Interviewer: One glutamate stands out at this site on FliT, a flagellar assembly protein from Bacillota: it sits on a helix, with a nanobody's CDR3 loop gathered around it.

The target sequence is: MNRLISLYNITEELYDLLQQETDSKEREALIAKVNNLMEERGEQMDLLSPPYSEAEKATAQEVIRLNQLIEQCMLSLFDALKLEMKQMKKQKQSNRKYANPYETIQARDGMFLDRKK

The starting nanobody is: DVQLVESGGGLVQPGGSLRLSCAASGFTSSIKVMSWFRQAPGKEREFIGAIYVIFGQTYYADSEKGRFTISRDNSKNTLYLQMNSLRPEDTAVYYCAASRGFPGSTPEFGDYWGQGTLVTVSS

The predicted pose of the binder on its target:
Amino acid sequence: MNRLISLYNITEELYDLLQQETDSKEREALIAKVNNLMEERGEQMDLLSPPYSEAEKATAQEVIRLNQLIEQCMLSLFDALKLEMKQMKKQKQSNRKYANPYETIQARDGMFLDRKK
Amino acid sequence: DVQLVESGGGLVQPGGSLRLSCAASGFTSSIKVMSWFRQAPGKEREFIGAIYVIFGQTYYADSEKGRFTISRDNSKNTLYLQMNSLRPEDTAVYYCAASRGFPGSTPEFGDYWGQGTLVTVSS
């Protein structure tokens, strides 16, 4: 039995989702799907504990590899959100409040996309 | 709430060795990745490597040349960085970071940070 298969499948799905377009019209829906997968991933990670079998260790290496790719995709998404927020400031001058879509991404997986400084 | 405290920094001659420690305290059960970063004067914070706590596996930056080794105490609360064959370009403030998820290599995704410990490599 390999306890990491569900984690791997969720991680692969997250990567595939982040390979999709970063079109601003679809970004809110994308962020919602990312949040769901990160929540599921966090739940699966919470069920894991050592010791791990050799098969499980090999699967963990694949999850770690995919996560490096995911980090690059998330950086690109973060940059796109930063540009959107700059454009949102201009729209806010027209009296329209824009919801901050990345406030919800950090919940389960611990990934933090808000670059407060 | 997690606190990270680095220690072990100091002045060392080129070719020397130094071992840094990062003690984690507080609500540490949520931590999934612990990482080492460094920041040289006038440069961006640079990823060195990470240990994925839930798997017990390490990952190093592609630029890492094998002089540095990351390990973690079996007590699960202290991260180490063993640095060998030190060079003047290794002079930097070294930071420990921790994350509740899987961003091990990107400083923007670190949830908790230590204050840093200065390593100076100079004759």
């Amino acid at each position: 039995m390999n306890r990491l298969i569900s984690l791997y499948n969720i991680t692969e799905e997250l990567y595939d989702l982040l390979q999709q377009e970063t079109d601003s019209k679809e970004r809110e829906a994308l962020i919602a799907k990312v949040n769901n997968l990160m929540e599921e991933r966090g739940e699966q990670m919470d069920l894991l504990s050592p010791p791990y079998s050799e098969a499980e260790k090999a699967t963990a290496q694949e999850v770690i590899r995919l996560n490096q790719l995911i980090e690059q995709c998330m950086l690109s998404l973060f940059d796109a959100l930063k540009l959107e927020m700059k454009q949102m400031k201009k729209q806010k001058q027209s009296n329209r409040k824009y919801a901050n879509p990345y406030e919800t991404i950090q919940a389960r997986d611990g990934m933090f996309l808000d670059r407060k400084k | 709430d997690v606190q990270l405290v680095e220690s072990g920094g100091g002045l060392v001659q080129p070719g020397g060795s130094l071992r840094l420690s990062c003690a984690a305290s507080g609500f540490t059960s949520s931590i999934k990745v612990m990482s080492w970063f460094r920041q040289a004067p006038g440069k961006e914070r640079e990823f060195i490597g990470a240990i994925y706590v839930i798997f017990g596996q390490t990952y190093y930056a592609d630029s890492e040349k094998g002089r540095f080794t990351i390990s973690r105490d079996n007590s699960k609360n202290t991260l180490y960085l063993q640095m060998n064959s030190l060079r003047p370009e290794d002079t930097a403030v070294y930071y420990c970071a921790a994350s509740r998820g899987f961003p091990g290599s990107t400083p923007e995704f670190g949830d908790y940070w230590g204050q840093g410990t200065l390593v100076t490599v100079s004759s």

How do they meet?

Designer: That is target Glu71, numbering each chain sequentially rather than by an antibody scheme. CDR3 hydrogen-bonds to it, CDR2 covers a hydrophobic patch including target Leu4, Leu7, Ala60 and Ile64, and CDR1's Lys32 forms a salt bridge with target Asp46. All structures, and all verdicts on whether binding rises, falls or holds, are computed rather than measured.

Interviewer: In the binder's CDR2, Gln57 hydrogen-bonds to the backbone of target Lys57. Any binding penalty from p.Gln57Leu?

Designer: None; the prediction is a bonus, making this the best design so far. Leucine trades that bond for packing against target Ala60 and Ile64, whose nonpolar surface probably suits it better.

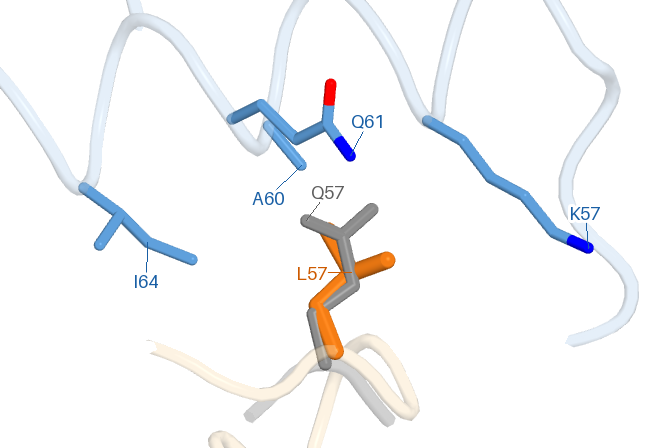
The p.Gln57Leu site, with the old side chain gray, the new one orange, and target Lys57, Ala60, Gln61 and Ile64 blue. Here and below, any dashes link polar atoms that lie close in one sampled model; some don't hold up in repeat predictions, and the text doesn't count them.

Interviewer: With Leu57 kept, CDR3's Gly101 has no steady partner. Is the p.Gly101Lys variant a stronger binder or a weaker one?

Designer: A far weaker one, as modelled. It cannot be placed reliably, so I can only suggest that a long, charged side chain fits poorly here.

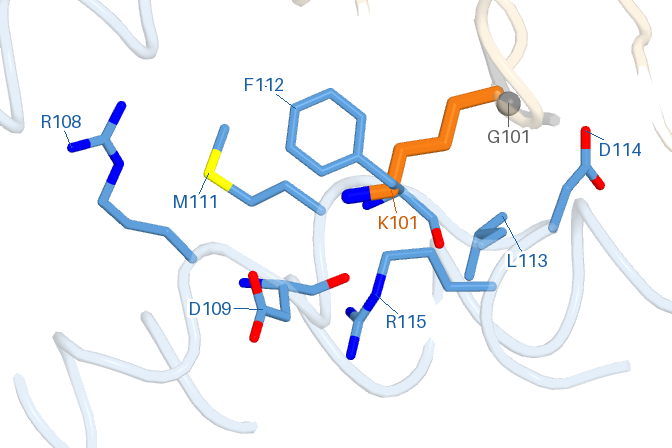
p.Gly101Lys overlaid on the earlier pose, near target Arg108, Asp109 and Phe112.

Interviewer: CDR3's Phe109 rests against target Glu71, Leu75 and Phe112. Does p.Phe109Asn weaken the interaction?

Designer: Yes, it is predicted to. Asparagine touches only target Met111, and a small amide probably cannot replace the ring's broad hydrophobic cover.

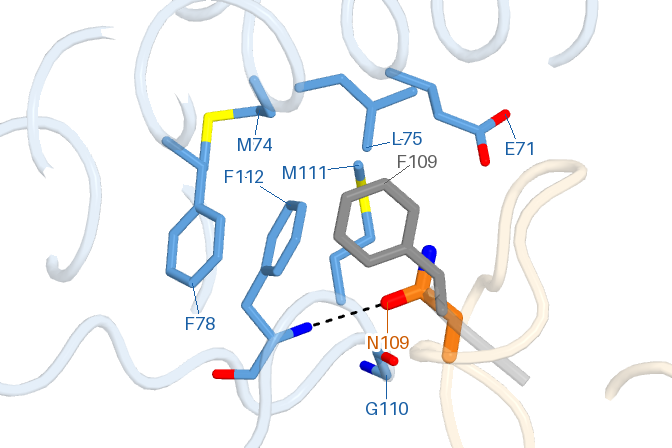
p.Phe109Asn with target Glu71, Leu75, Met111 and Phe112.

Interviewer: CDR2's Ile54 touches target Met45, and its backbone hydrogen-bonds to target Tyr52. Is binding worse or better with p.Ile54Leu?

Designer: Worse, by prediction. Leucine reaches target Met45 and Leu48, but the hydrogen bond disappears, which may outweigh the added packing.

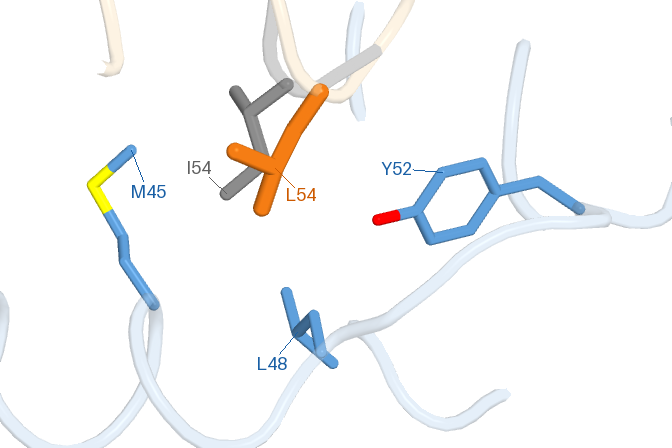
p.Ile54Leu with target Met45, Leu48 and Tyr52.

Interviewer: Next door, binder Phe55 lies against target Leu4, Tyr52 and Ala60. Is binding enhanced by p.Phe55Ile?

Designer: No, predicted binding is greatly diminished, and no dependable pose emerges. Isoleucine is hydrophobic too, so this patch seems to need the ring's reach and shape.

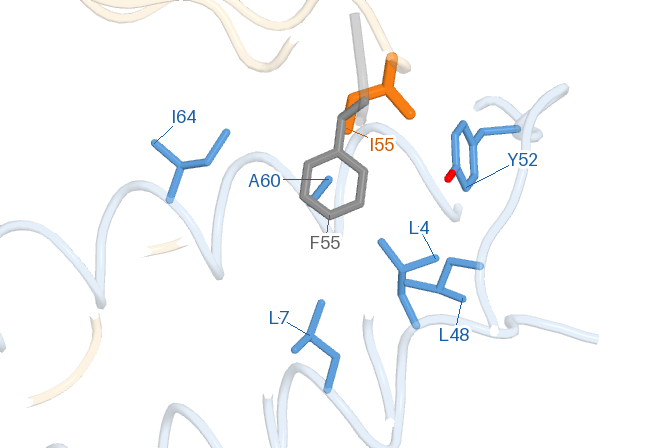
p.Phe55Ile overlaid on the earlier pose, near target Leu4, Leu7, Tyr52 and Ala60.

Interviewer: The binder's own Tyr52, in CDR2, contacts target Ile64. Briefly, what is the expected effect of p.Tyr52Phe?

Designer: It is expected to diminish binding. Phenylalanine touches target Met45 and Ile64, but binder Thr106 loses its hydrogen bond to target Glu71. Removing the hydroxyl may subtly alter how the loops sit.

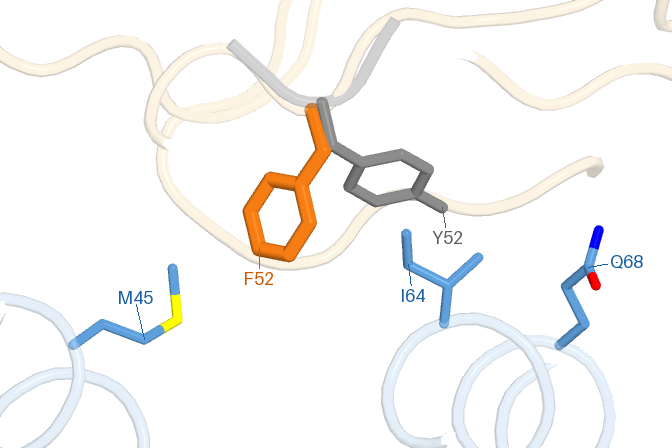
p.Tyr52Phe with target Met45, Ile64 and Gln68.

Interviewer: The backbone of CDR3's Gly104 hydrogen-bonds to target Glu71. Any penalty from p.Gly104Asn?

Designer: None predicted, and no bonus either, so glycine stays. Asparagine makes the same backbone bond, and its side chain apparently adds nothing.

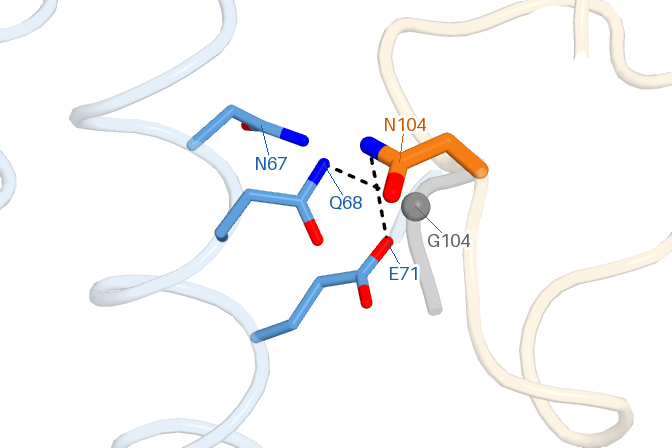
p.Gly104Asn with target Asn67, Gln68 and Glu71.

Interviewer: In CDR3, Gly101 still lacks a partner, while Thr106 hydrogen-bonds to target Glu71. Is the p.Gly101Asn + p.Thr106Tyr variant stronger or weaker?

Designer: Stronger, as computed, and it becomes the best design so far. Asn101 meets target Met38, Tyr106 lies on target Glu71 and Leu75, and binder Pro103 gains contact with target Asn67. Broader packing may explain it, though neither mutation can be credited alone.

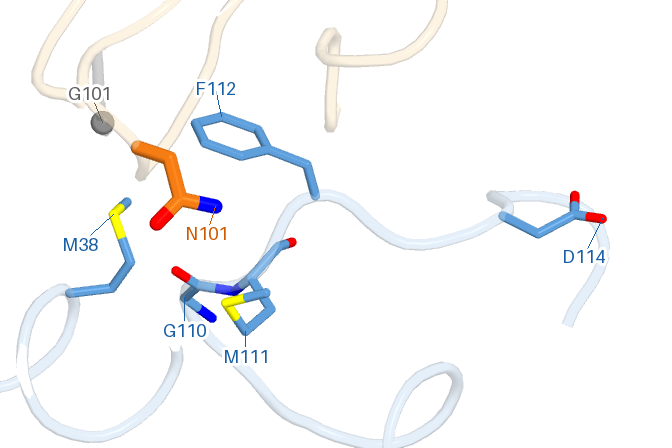
p.Gly101Asn with target Met38, Met111 and Phe112.

Interviewer: CDR3's Gly110 only grazes target Arg115. Does p.Gly110Leu weaken the interaction?

Designer: No, the modelled interaction is essentially unaffected. Leucine finds no lasting contact, so its bulk probably goes unused, and it is not kept.

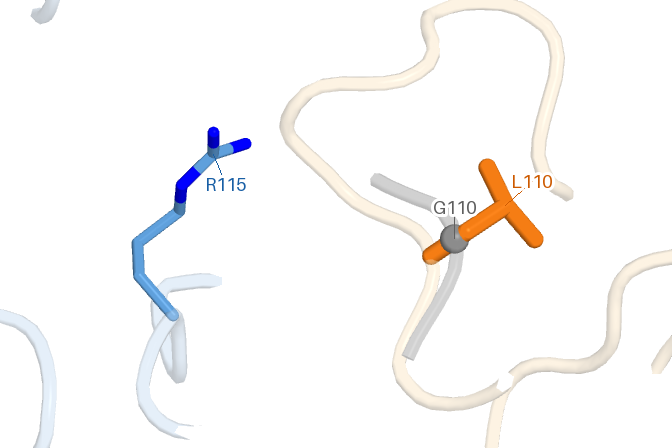
p.Gly110Leu with target Arg115.

Interviewer: Also in CDR3, Arg100 brushes target Asp109, and Glu108 leans on target Leu75. Is binding worse or better with p.Arg100Ser + p.Glu108Asp?

Designer: Far worse, in the prediction, with no trustworthy placement. Those modest contacts don't explain so large a loss, and either mutation could be responsible.

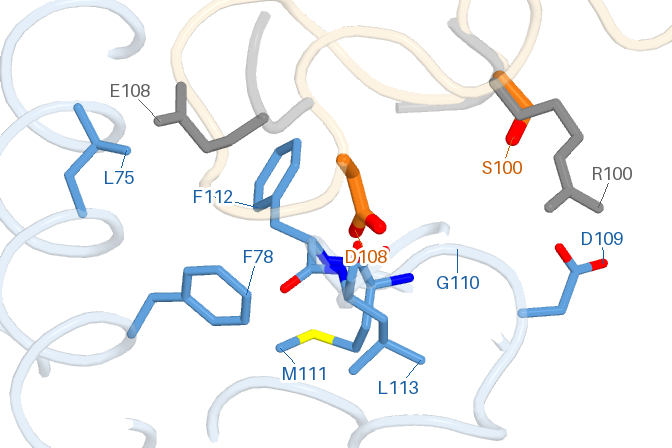
p.Arg100Ser + p.Glu108Asp overlaid on the earlier pose, near target Leu75 and Asp109.

Interviewer: CDR2's Tyr59 both touches and hydrogen-bonds to target Gln68. Is binding enhanced by p.Tyr59Phe?

Designer: No, computed binding is essentially unaltered, and tyrosine stays. Phenylalanine contacts target Ile64 and Gln68, while binder Phe55 picks up target Leu48, perhaps offsetting the lost bond.

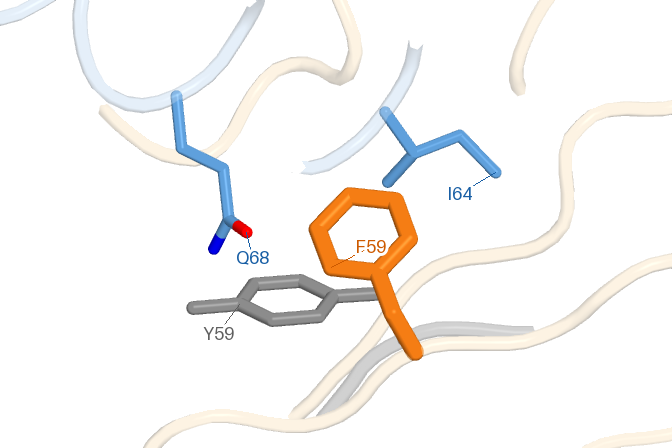
p.Tyr59Phe with target Ile64 and Gln68.

Interviewer: Binder Asn101 sits against target Met38, and binder Glu108 against target Leu75. What should I expect from p.Asn101Gly + p.Glu108Gly?

Designer: No real effect on predicted binding, so neither is kept. Gly101's backbone bonds to target Arg41, Gly108 has no stable contact, and the pose shifts, separating binder Pro103 and Gly104 from target Glu71. Gains and losses may cancel.

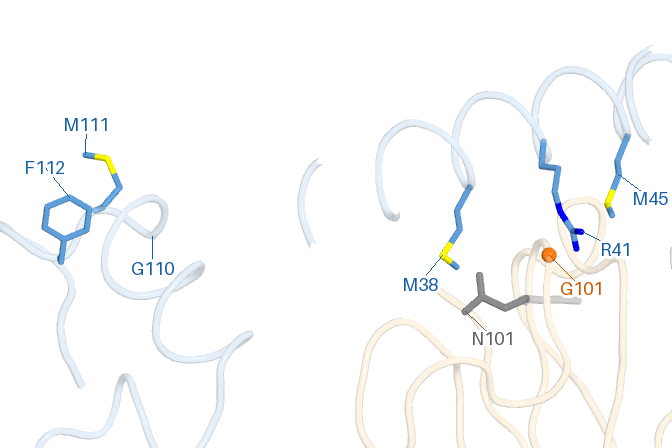
p.Asn101Gly with target Met38, Arg41 and Met45.

Interviewer: CDR3's Pro103 contacts target Asn67 and Glu71. Any binding penalty from p.Pro103Phe?

Designer: None; it's a large predicted bonus, and this is now the best design so far. Phenylalanine keeps both contacts and adds target Met38, Ile70 and Met74, probably filling a hydrophobic hollow beyond proline's reach. Binder Tyr52 and Ser105 also gain hydrogen bonds to target Gln68.

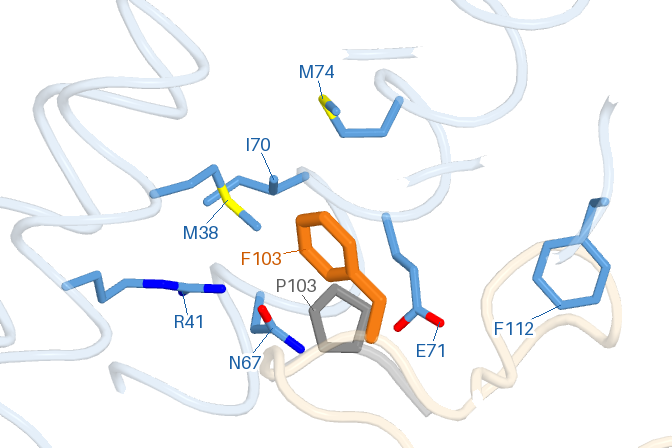
p.Pro103Phe with target Met38, Asn67, Ile70, Glu71 and Met74.

Interviewer: In that design, binder Asn101 has no consistent contact. Does p.Asn101Gly alone give a stronger binder or a weaker one?

Designer: Neither; it is predicted to bind equivalently, and asparagine stays. Glycine finds no partner either, suggesting this side chain contributes little once Phe103 is present.

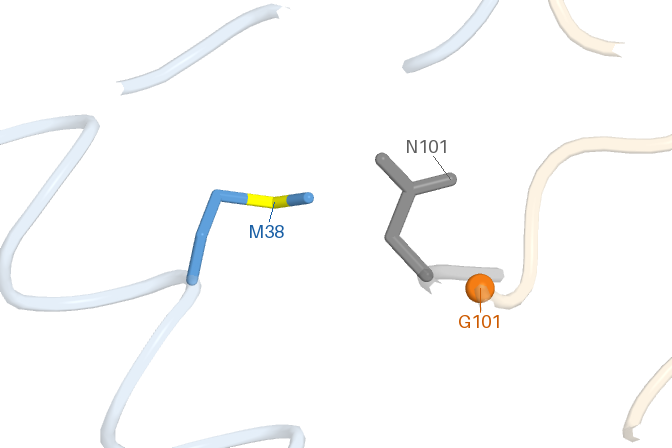
p.Asn101Gly with target Met38.

Interviewer: Binder Ile54 still touches target Met45 and bonds through its backbone to target Tyr52. Does p.Ile54Asn weaken the interaction?

Designer: No, it is essentially unaffected in the model, and isoleucine stays. Asparagine keeps target Met45 and hydrogen-bonds to target Tyr52 and the Leu48 backbone, while contacts around target Asn67 and Gln68 rearrange. Since leucine lost the Tyr52 bond, that link may matter more than hydrophobicity.

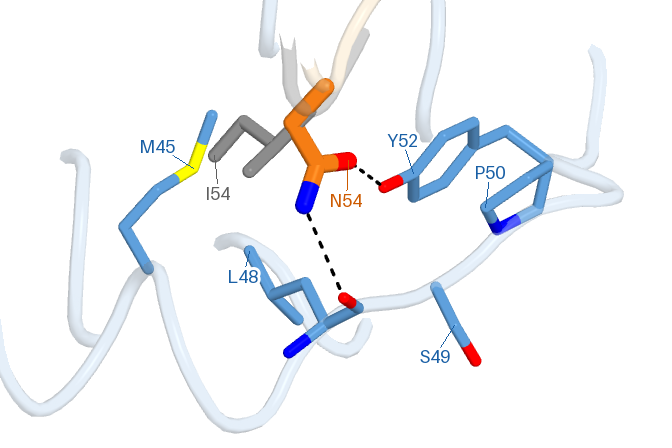
p.Ile54Asn with target Met45, Leu48 and Tyr52.

Interviewer: Binder Phe55 covers target Leu4, Leu7, Tyr52 and Ala60, and binder Tyr106 covers target Glu71, Gln72 and Leu75. Is binding enhanced by p.Phe55Val + p.Tyr106Met?

Designer: No, predicted binding is diminished. Methionine retains tyrosine's partners and adds a backbone bond to target Glu71, but valine keeps only target Ala60. The missing Phe55 ring is the likelier cause, echoing the isoleucine variant, though this pair doesn't isolate it.

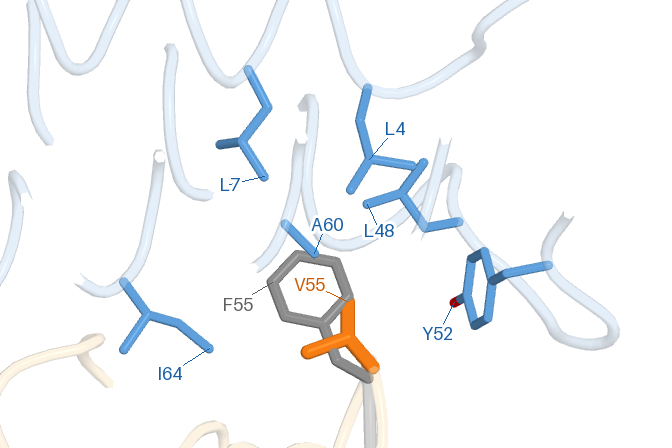
p.Phe55Val with target Leu4, Leu7, Tyr52 and Ala60.

Interviewer: Binder Tyr52 now touches target Ile64 and hydrogen-bonds to target Gln68. In short, what is the expected effect of p.Tyr52Thr?

Designer: Essentially none is expected, so tyrosine remains. Threonine holds on to target Ile64, and binder Phe102 joins it there, perhaps compensating as binder positions 52 and 105 lose their bonds to target Gln68. Unlike phenylalanine, threonine has a hydroxyl, but the contacts don't show whether that matters.

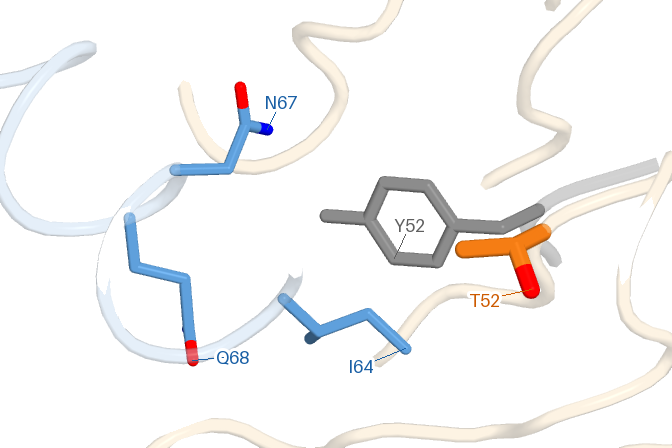
p.Tyr52Thr with target Ile64, Asn67 and Gln68.

Interviewer: Binder Ile54 engages target Met45 and Tyr52, while binder Phe109 lies across target Glu71, Met74 and Leu75. Is binding worse or better with p.Ile54Arg + p.Phe109Pro?

Designer: Much worse, as computed, and the pose is too uncertain to read. Arginine may crowd its site, while proline removes a ring and constrains the backbone; their effects can't be separated.

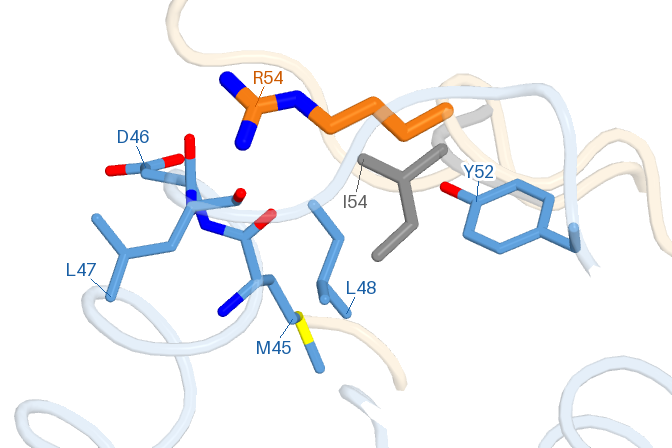
p.Ile54Arg overlaid on the earlier pose, near target Met45, Asp46 and Tyr52.

Interviewer: CDR3's Phe102 touches target Met45 and Asn67, with a backbone bond to the latter, and binder Tyr106 still covers target Glu71, Gln72 and Leu75. Is binding enhanced by p.Phe102Leu + p.Tyr106Thr?

Designer: Yes, predicted binding is enhanced, and both are kept. Leu102 preserves those contacts and adds target Arg41. Thr106 gives up target Gln72 but hydrogen-bonds to Glu71 through both backbone and side chain. Leucine's fit, the added bonds or both could account for the gain.

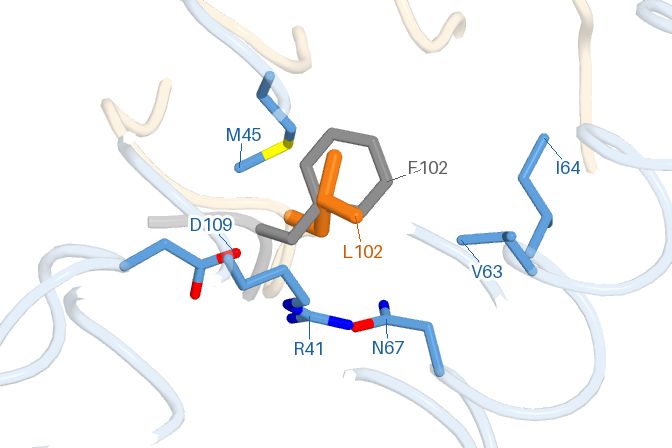
p.Phe102Leu with target Arg41, Met45 and Asn67.

Interviewer: Which design is best overall?

Designer: That last variant, predicted to bind far better than the start. With Thr106 restored, it carries p.Gln57Leu + p.Gly101Asn + p.Phe102Leu + p.Pro103Phe.

Its sequence is: DVQLVESGGGLVQPGGSLRLSCAASGFTSSIKVMSWFRQAPGKEREFIGAIYVIFGLTYYADSEKGRFTISRDNSKNTLYLQMNSLRPEDTAVYYCAASRNLFGSTPEFGDYWGQGTLVTVSS

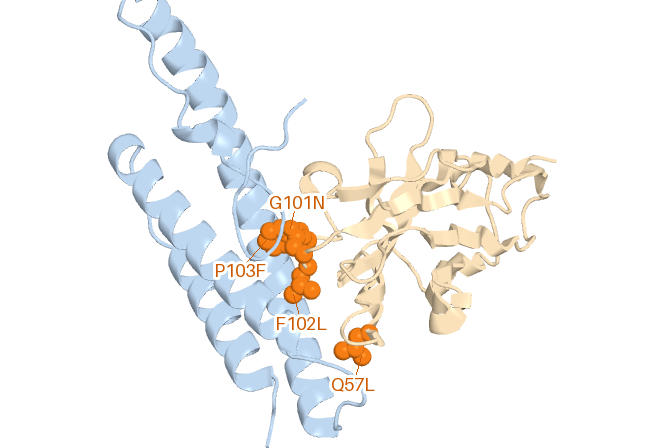
The whole final complex, with the target pale blue, the binder pale orange and side chains that differ from the start as orange spheres.

Interviewer: What does this target want from a binder?

Designer: The predictions favor well-fitted hydrophobic side chains in both CDR2 and CDR3. In CDR2, that means phenylalanine at 55 over target Leu4, Leu7 and Ala60, and leucine at 57 against target Ala60 and Ile64. Binder position 54 accepts isoleucine or asparagine, both of which keep a hydrogen bond to target Tyr52.

In CDR3, they favor phenylalanine at 103, reaching target Met38, Ile70 and Met74, and another at 109 over target Met74 and Leu75. Between those rings, binder residues 104 to 106 hydrogen-bond to target Glu71, largely through their backbone, and Leu102 with Thr106 is the preferred pairing.

They disfavor smaller residues in place of the binder's rings at 55 and 109, lysine at 101, and serine at 100 combined with aspartate at 108. Even conservative swaps, such as leucine at 54 or phenylalanine at 52, can cost predicted binding, so extra hydrophobic contact seems to pay only when it outweighs the hydrogen bonds it disturbs.